A binder for this site on a bacterial virulence factor domain-containing protein has to cover exposed aromatic and aliphatic side chains while accommodating the acidic and basic residues around them. All structures and binding changes described here are computed predictions, not experimental observations.

Target: MLYDRASCNHLNSRDTDLMAEYQILSWHEIPAQIRVKDDEGRVQFELSPRFQEKIDEEAMKRGLAGSDEYLEGWKWGKKVQREGSAKEVAEALRQELEAAFEQ

Starting minibinder: EEEEEEESEEEKLEKLKRLFKKLLEEFRKELEEAKKKGEEFSLSEFRRRAIKWLLRVLDVDDDNMEDFKKIMKKFWKRLKKIFEEILKQ

Modelled complex:
């Protein structure tokens, strides 16, 4: 036996981890909507109504209801990467934000 | 080879104008219906619903949020004037 062949290279690297990118639409520090996208699509939805109720209450306390300053409070958060499909990340974020509201 | 498609500024502007026209029509319709039925009209509730809807439909993000707010302020001033004029009648 004089020669061994070089081994065949197998490209079996398969990355099943999905990365999603999310942003949270907030009025000041109070979240209202979640936008999540991955390579396959995009999911966007509203949080439970109590977040909107809290935003409305806070705007009234600050005397901003019906003013330009109310509009200025709306901001999209930074784009954040997170492992998972868009659906998985969206559901996780929803649960985390809903739980944080109870604090 | 895939070609990246990006809405031109003209396309975004036309979409915005169309959506504002639709909002103005909805506003007048709801206000007239409330007036006709003797029901109260909540401007605060309409604004919250309209802003939420626009932010979903327009694909506003970090890059164009300030421009969106500028345009919204001008539109809202005009809407408020119309609202006050109708209420005086």
């Amino acid at each position: 036996m004089l020669y061994d062949r070089a081994s065949c290279n197998h490209l079996n690297s398969r990355d099943t981890d999905l990365m999603a990118e999310y942003q949270i639409l907030s009025w000041h520090e109070i979240p209202a909507q979640i936008r999540v996208k991955d390579d396959e699509g995009r999911v966007q939805f509203e949080l439970s109504p109590r977040f909107q109720e809290k935003i409305d209450e806070e705007a009234m306390k600050r005397g901003l209801a019906g003013s330009d300053e109310y509009l200025e409070g709306w901001k999209w958060g930074k784009k954040v990467q997170r492992e998972g499909s868009a659906k998985e990340v969206a559901e996780a974020l929803r649960q985390e934000l809903e739980a944080a509201f109870e604090q | 080879e895939e070609e990246e498609e990006e809405e031109s500024e003209e396309e975004k502007l036309e979409k915005l104008k169309r959506l504002f026209k639709k909002l103005l029509e909805e506003f007048r319709k709801e206000l007239e219906e409330a007036k006709k039925k003797g029901e109260e009209f909540s401007l605060s509730e309409f604004r919250r619903r309209a802003i939420k809807w626009l932010l979903r439909v327009l694909d506003v993000d970090d890059d164009n949020m300030e421009d969106f707010k500028k345009i919204m302020k001008k539109f809202w001033k005009r809407l408020k004037k119309i609202f006050e004029e109708i209420l005086k009648q």

The binder initially meets the target with helix 2, helix 3 and the loop between them. Each variant carries one mutation in the parent, the best binder design up to that point.

## Met65→Asn

Predicted binding by the Met65→Asn variant trails that of the parent. Methionine, on helix 3, rests against target Trp76, whereas the variant cannot be placed reliably on the target. A shorter, polar amide is probably a poor substitute for a flexible, nonpolar chain beside an indole ring.

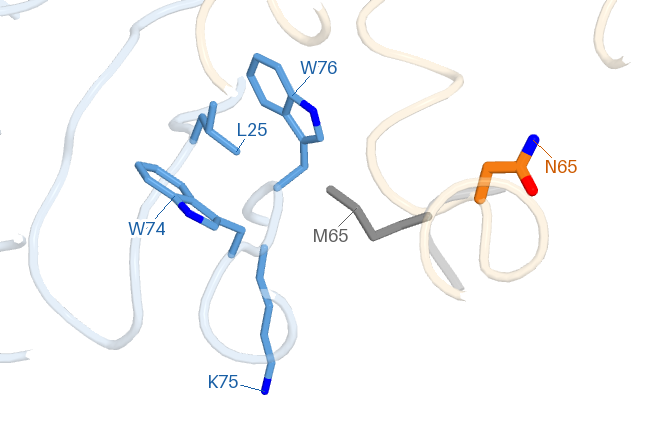
Met65→Asn is overlaid on the parent's pose, with the old side chain gray, the new one orange, and target Leu25, Trp74, Lys75 and Trp76 blue. Throughout, dashed lines are the polar contacts of just the one model drawn; the text counts only contacts that most of the models share.

## Asp61→Thr

The computed effect of Asp61→Thr on affinity is beneficial, and this variant becomes the parent. Both residues only graze target Arg35 and Trp76 from the binder's connecting loop, so the contacts do not explain the gain.

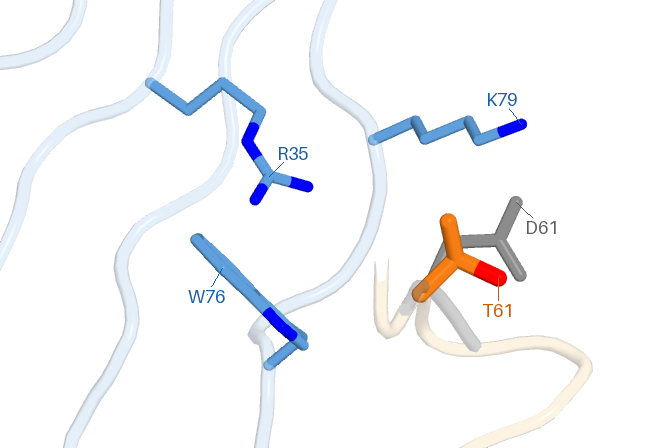
Asp61→Thr is shown with target Arg35, Trp76 and Lys79.

## Thr61→Ile

Thr61→Ile in the binder is expected to lower affinity sharply. Threonine lightly touches target Arg35 and Trp76; with isoleucine, no dependable binding arrangement emerges. Since aspartate and threonine both allow a defined complex, this loop position may need a small, polar residue.

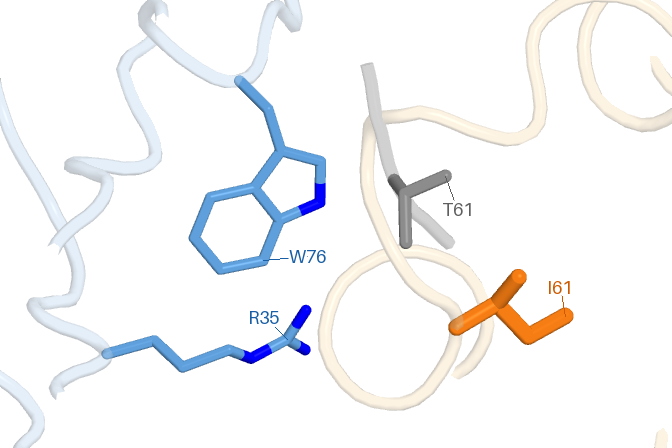
Thr61→Ile is overlaid on the parent's pose beside target Arg35 and Trp76.

## Arg56→Glu

For Arg56→Glu, the predicted verdict is strongly destabilizing for binding. Arginine on helix 2 forms a salt bridge with target Glu46, while the variant's placement is uncertain. Reversing the charge presumably turns that attraction into repulsion.

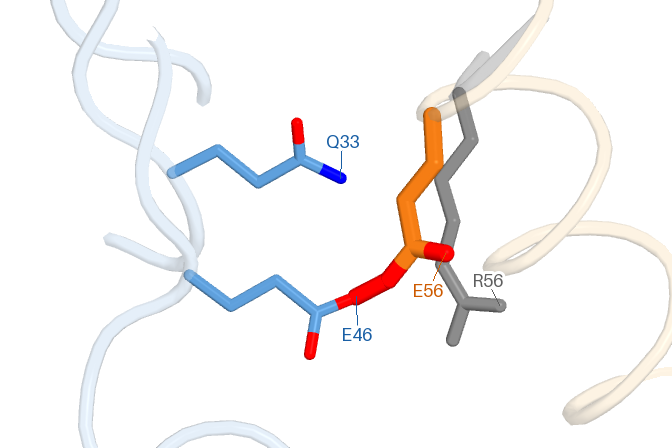
Arg56→Glu is shown with target Gln33 and Glu46.

## Arg48→His

Upon Arg48→His, the complex is predicted to form more readily, and the mutation is carried forward. Arginine on helix 2 lies against target Tyr70. Histidine keeps that contact, touches target Ala65 and hydrogen-bonds to target Asp56, suggesting that a compact ring with polar nitrogens suits this mixed surface.

Elsewhere, binder Arg47 gains a salt bridge to target Asp68, and binder Asp62 meets target Trp76. Binder Ile51 and Leu55 lose contact with target Trp74 and Leu25, respectively.

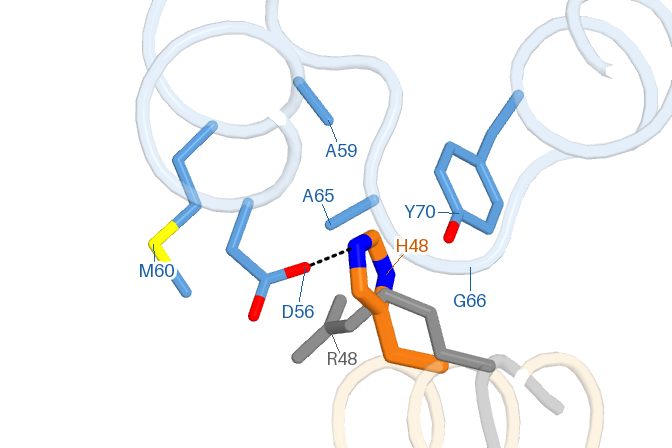
Arg48→His is shown among target residues including Asp56, Ala65, Gly66 and Tyr70.

## Lys73→His

Incorporating Lys73→His is predicted to reduce affinity greatly. Lysine on helix 3 lies along target Asp68, Leu71 and Glu72, forming a salt bridge with the last. Histidine hydrogen-bonds to both acids but gives up the bridge and the packing against Glu72. Hydrogen bonds from a mostly neutral ring apparently cannot replace the positive charge.

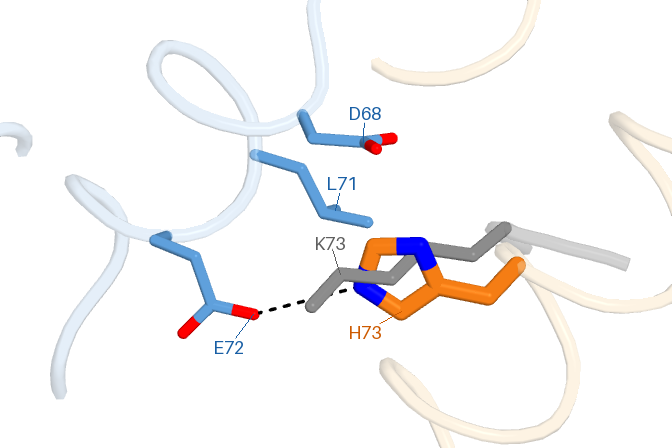
Lys73→His is shown with target Asp68, Leu71 and Glu72.

## Lys73→Pro

Modelled binding by the Lys73→Pro variant falls far behind that of the parent. The variant has no trustworthy position on the target. Proline cannot reproduce lysine's salt bridge to target Glu72 and, lacking a backbone amide hydrogen, may also distort helix 3.

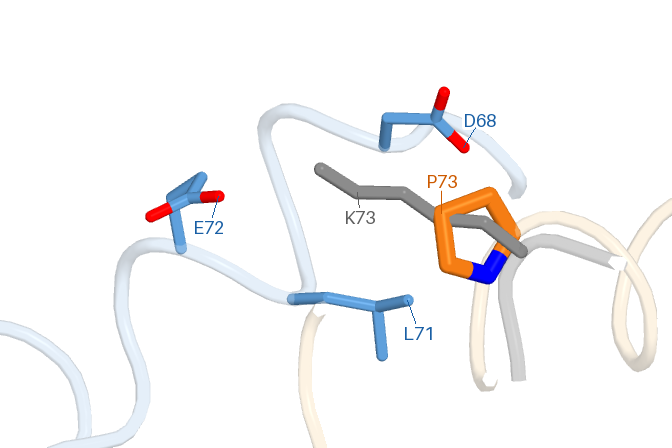
Lys73→Pro is shown with target Asp68, Leu71 and Glu72.

## Val60→Ile

Val60→Ile has a beneficial predicted effect on affinity and joins the parent. Both loop residues hydrogen-bond to target Trp76 through their backbone. New contacts appear elsewhere: binder Lys52 meets target Asp56, binder Met65 meets target Trp74, and the backbone of binder Leu55 hydrogen-bonds to target Gln33. Binder Lys73 loses its packing against target Glu72. The extra carbon may act indirectly, adjusting how the loop and helices sit.

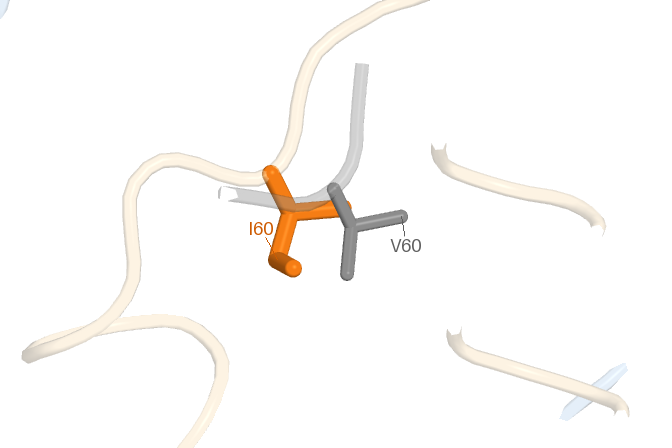
Val60→Ile is shown with no target residue close enough to draw.

## Glu2→Asn

Glu2→Asn is expected to leave affinity essentially intact, and the parent is retained. This position in the binder's N-terminal loop makes no lasting target contact with either side chain, which probably explains why removing its charge matters little.

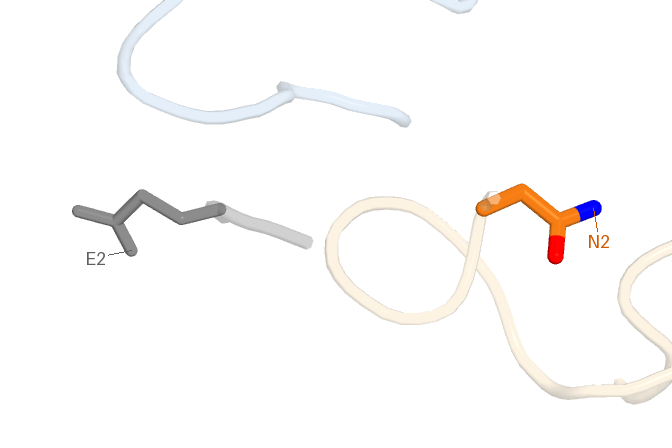
Glu2→Asn is shown with the parent overlaid on the variant's pose and no target residue nearby.

## Arg47→Phe

The change Arg47→Phe is computed to be highly destabilizing for binding. Arginine on helix 2 touches target Gly66, hydrogen-bonds to its backbone and pairs with target Asp68. Phenylalanine can make neither polar interaction and instead leans on target Ser67 and Leu71.

The binder shifts, and its His48 loses hydrogen bonds to target Asp56 and Gly66. A new backbone hydrogen bond from binder Ile60 to target Arg35 evidently does not compensate.

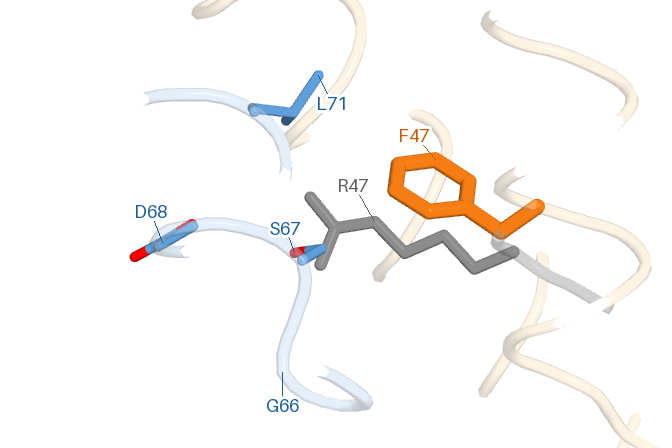
Arg47→Phe is shown with target Gly66, Ser67, Asp68 and Leu71.

## Glu4→Ile

With Glu4→Ile, the modelled complex forms about as readily, and the mutation is not kept. Neither residue engages the target consistently from the N-terminal loop, so the added hydrophobic surface seems to find no partner.

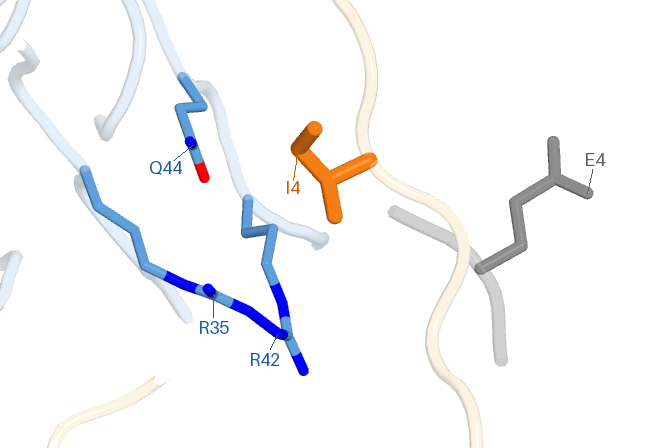
Glu4→Ile is shown with target Arg35, Arg42 and Gln44, the parent overlaid on the variant's pose.

## Glu2→Lys

Incorporating Glu2→Lys is not expected to alter affinity appreciably, so the parent stands. Like glutamate and asparagine, lysine makes no persistent target contact here. The position appears indifferent to charge.

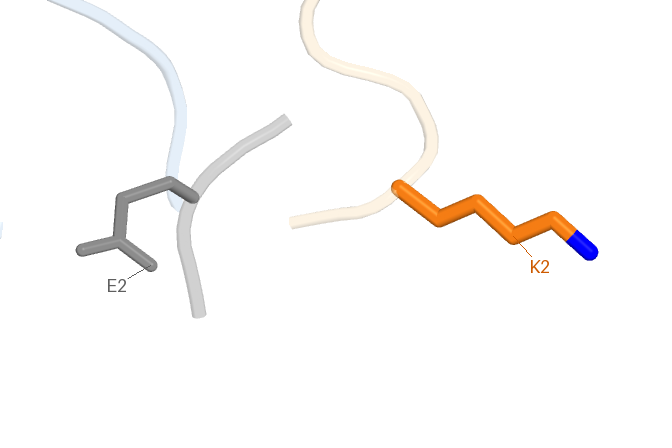
Glu2→Lys is shown with the parent overlaid on the variant's pose and no target residue in range.

## His48→Glu

Predicted binding by the His48→Glu variant trails the parent's by a wide margin. In this parent, histidine hydrogen-bonds to target Asp56 and the Gly66 backbone while nestling against Ala65, Gly66 and Tyr70. Glutamate keeps only the Tyr70 contact and brings a negative charge close to Asp56, probably repelling it.

Binder Arg47 also loses its salt bridge, and binder Ile51 and Lys52 lose some packing. Gains elsewhere, including binder Leu55 against target Leu25, appear insufficient.

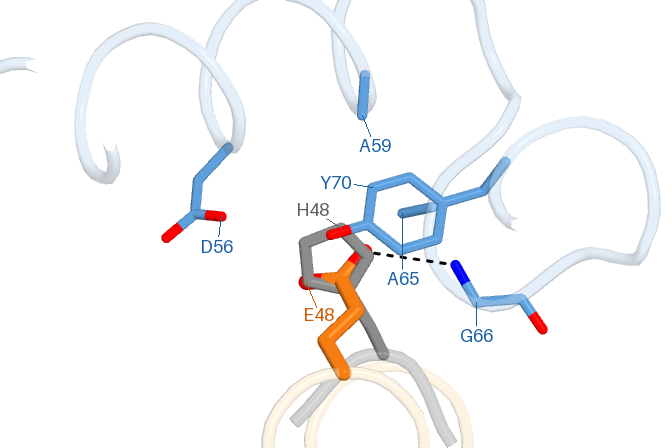
His48→Glu is shown with target Asp56, Ala59, Ala65, Gly66 and Tyr70.

## Met72→Phe

The expected effect of Met72→Phe on affinity is severely detrimental. Both side chains reach target Leu71 from helix 3, but binder His48 loses its hold on target Gly66, and binder Lys52 its packing against target Asp56. The rigid, bulkier ring may change how the neighbouring helix seats, although the local contact alone does not explain the loss.

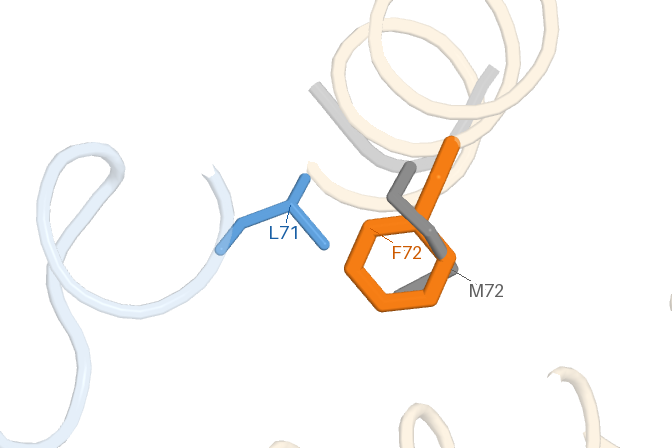
Met72→Phe is shown with target Leu71.

## Lys52→Arg

Lys52→Arg in the binder is expected to lower affinity steeply. Lysine on helix 2 contacts target Gln52 and forms a salt bridge with target Asp56; arginine retains only the Gln52 contact. The binder moves, bringing its Leu55 onto target Leu25 and its own Trp76 onto target Leu71, while its Arg47 salt bridge and some packing by its His48 and Thr61 disappear. With charge conserved, the larger guanidinium group is the likely difficulty.

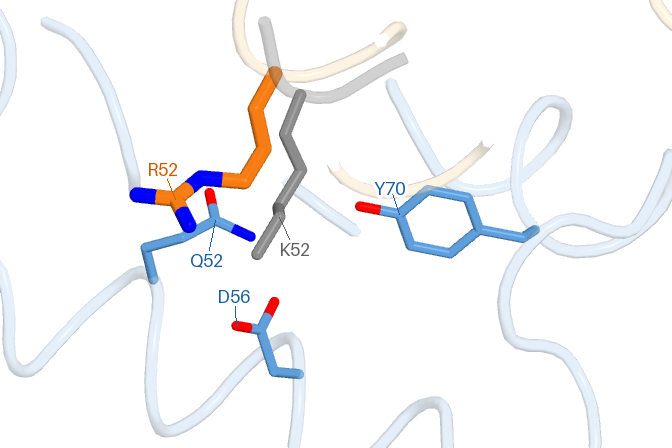
Lys52→Arg is shown with target Gln52, Asp56 and Tyr70.

## Ile60→Asn

For Ile60→Asn, the computed verdict is destabilizing for binding. The backbone hydrogen bond to target Trp76 is lost, and asparagine merely brushes target Arg35. Valine and isoleucine both support that bond, so a branched, nonpolar side chain may hold the loop in a suitable shape.

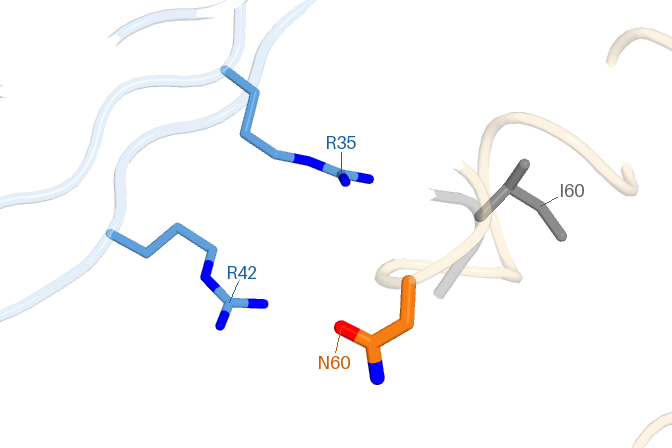
Ile60→Asn is shown with target Arg35 and Arg42, the parent overlaid on the variant's pose.

## The resulting design and what the target favors

The best design combines Asp61→Thr, Arg48→His and Val60→Ile. It is predicted to bind far better than the starting minibinder, and its interface is modelled with confidence.

Final minibinder: EEEEEEESEEEKLEKLKRLFKKLLEEFRKELEEAKKKGEEFSLSEFRHRAIKWLLRVLDITDDNMEDFKKIMKKFWKRLKKIFEEILKQ

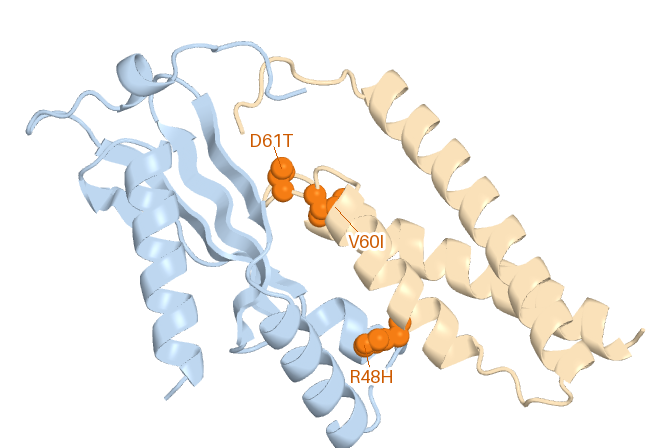
The whole final complex is shown with the target pale blue, the binder pale orange and the mutated side chains as orange spheres.

The predictions favor positive binder residues facing the target's acids: Arg47 at target Asp68, Lys52 at target Asp56, Arg56 at target Glu46, and Lys69 and Lys73 at target Glu72. At binder position 48, they prefer histidine, which combines packing with hydrogen bonds to target Asp56 and Gly66.

Nonpolar binder residues Ile51, Leu55, Met65 and Met72 cover the patch formed by target Tyr70, Leu71 and Trp74. In the connecting loop, isoleucine at 60 and threonine at 61 fare best, next to a salt bridge from binder Asp59 to target Arg42. Binder positions 51, 55, 59 and 69 are not varied, so their roles rest on modelled contacts alone, while positions 2 and 4 tolerate the mutations tried.

The predictions argue against acids at binder positions 48 and 56, loss of positive charge at 47 or 73, asparagine at 60 or 65, and isoleucine at 61. Shape appears to matter even within a chemical class, with lysine favored over arginine at 52 and methionine over phenylalanine at 72.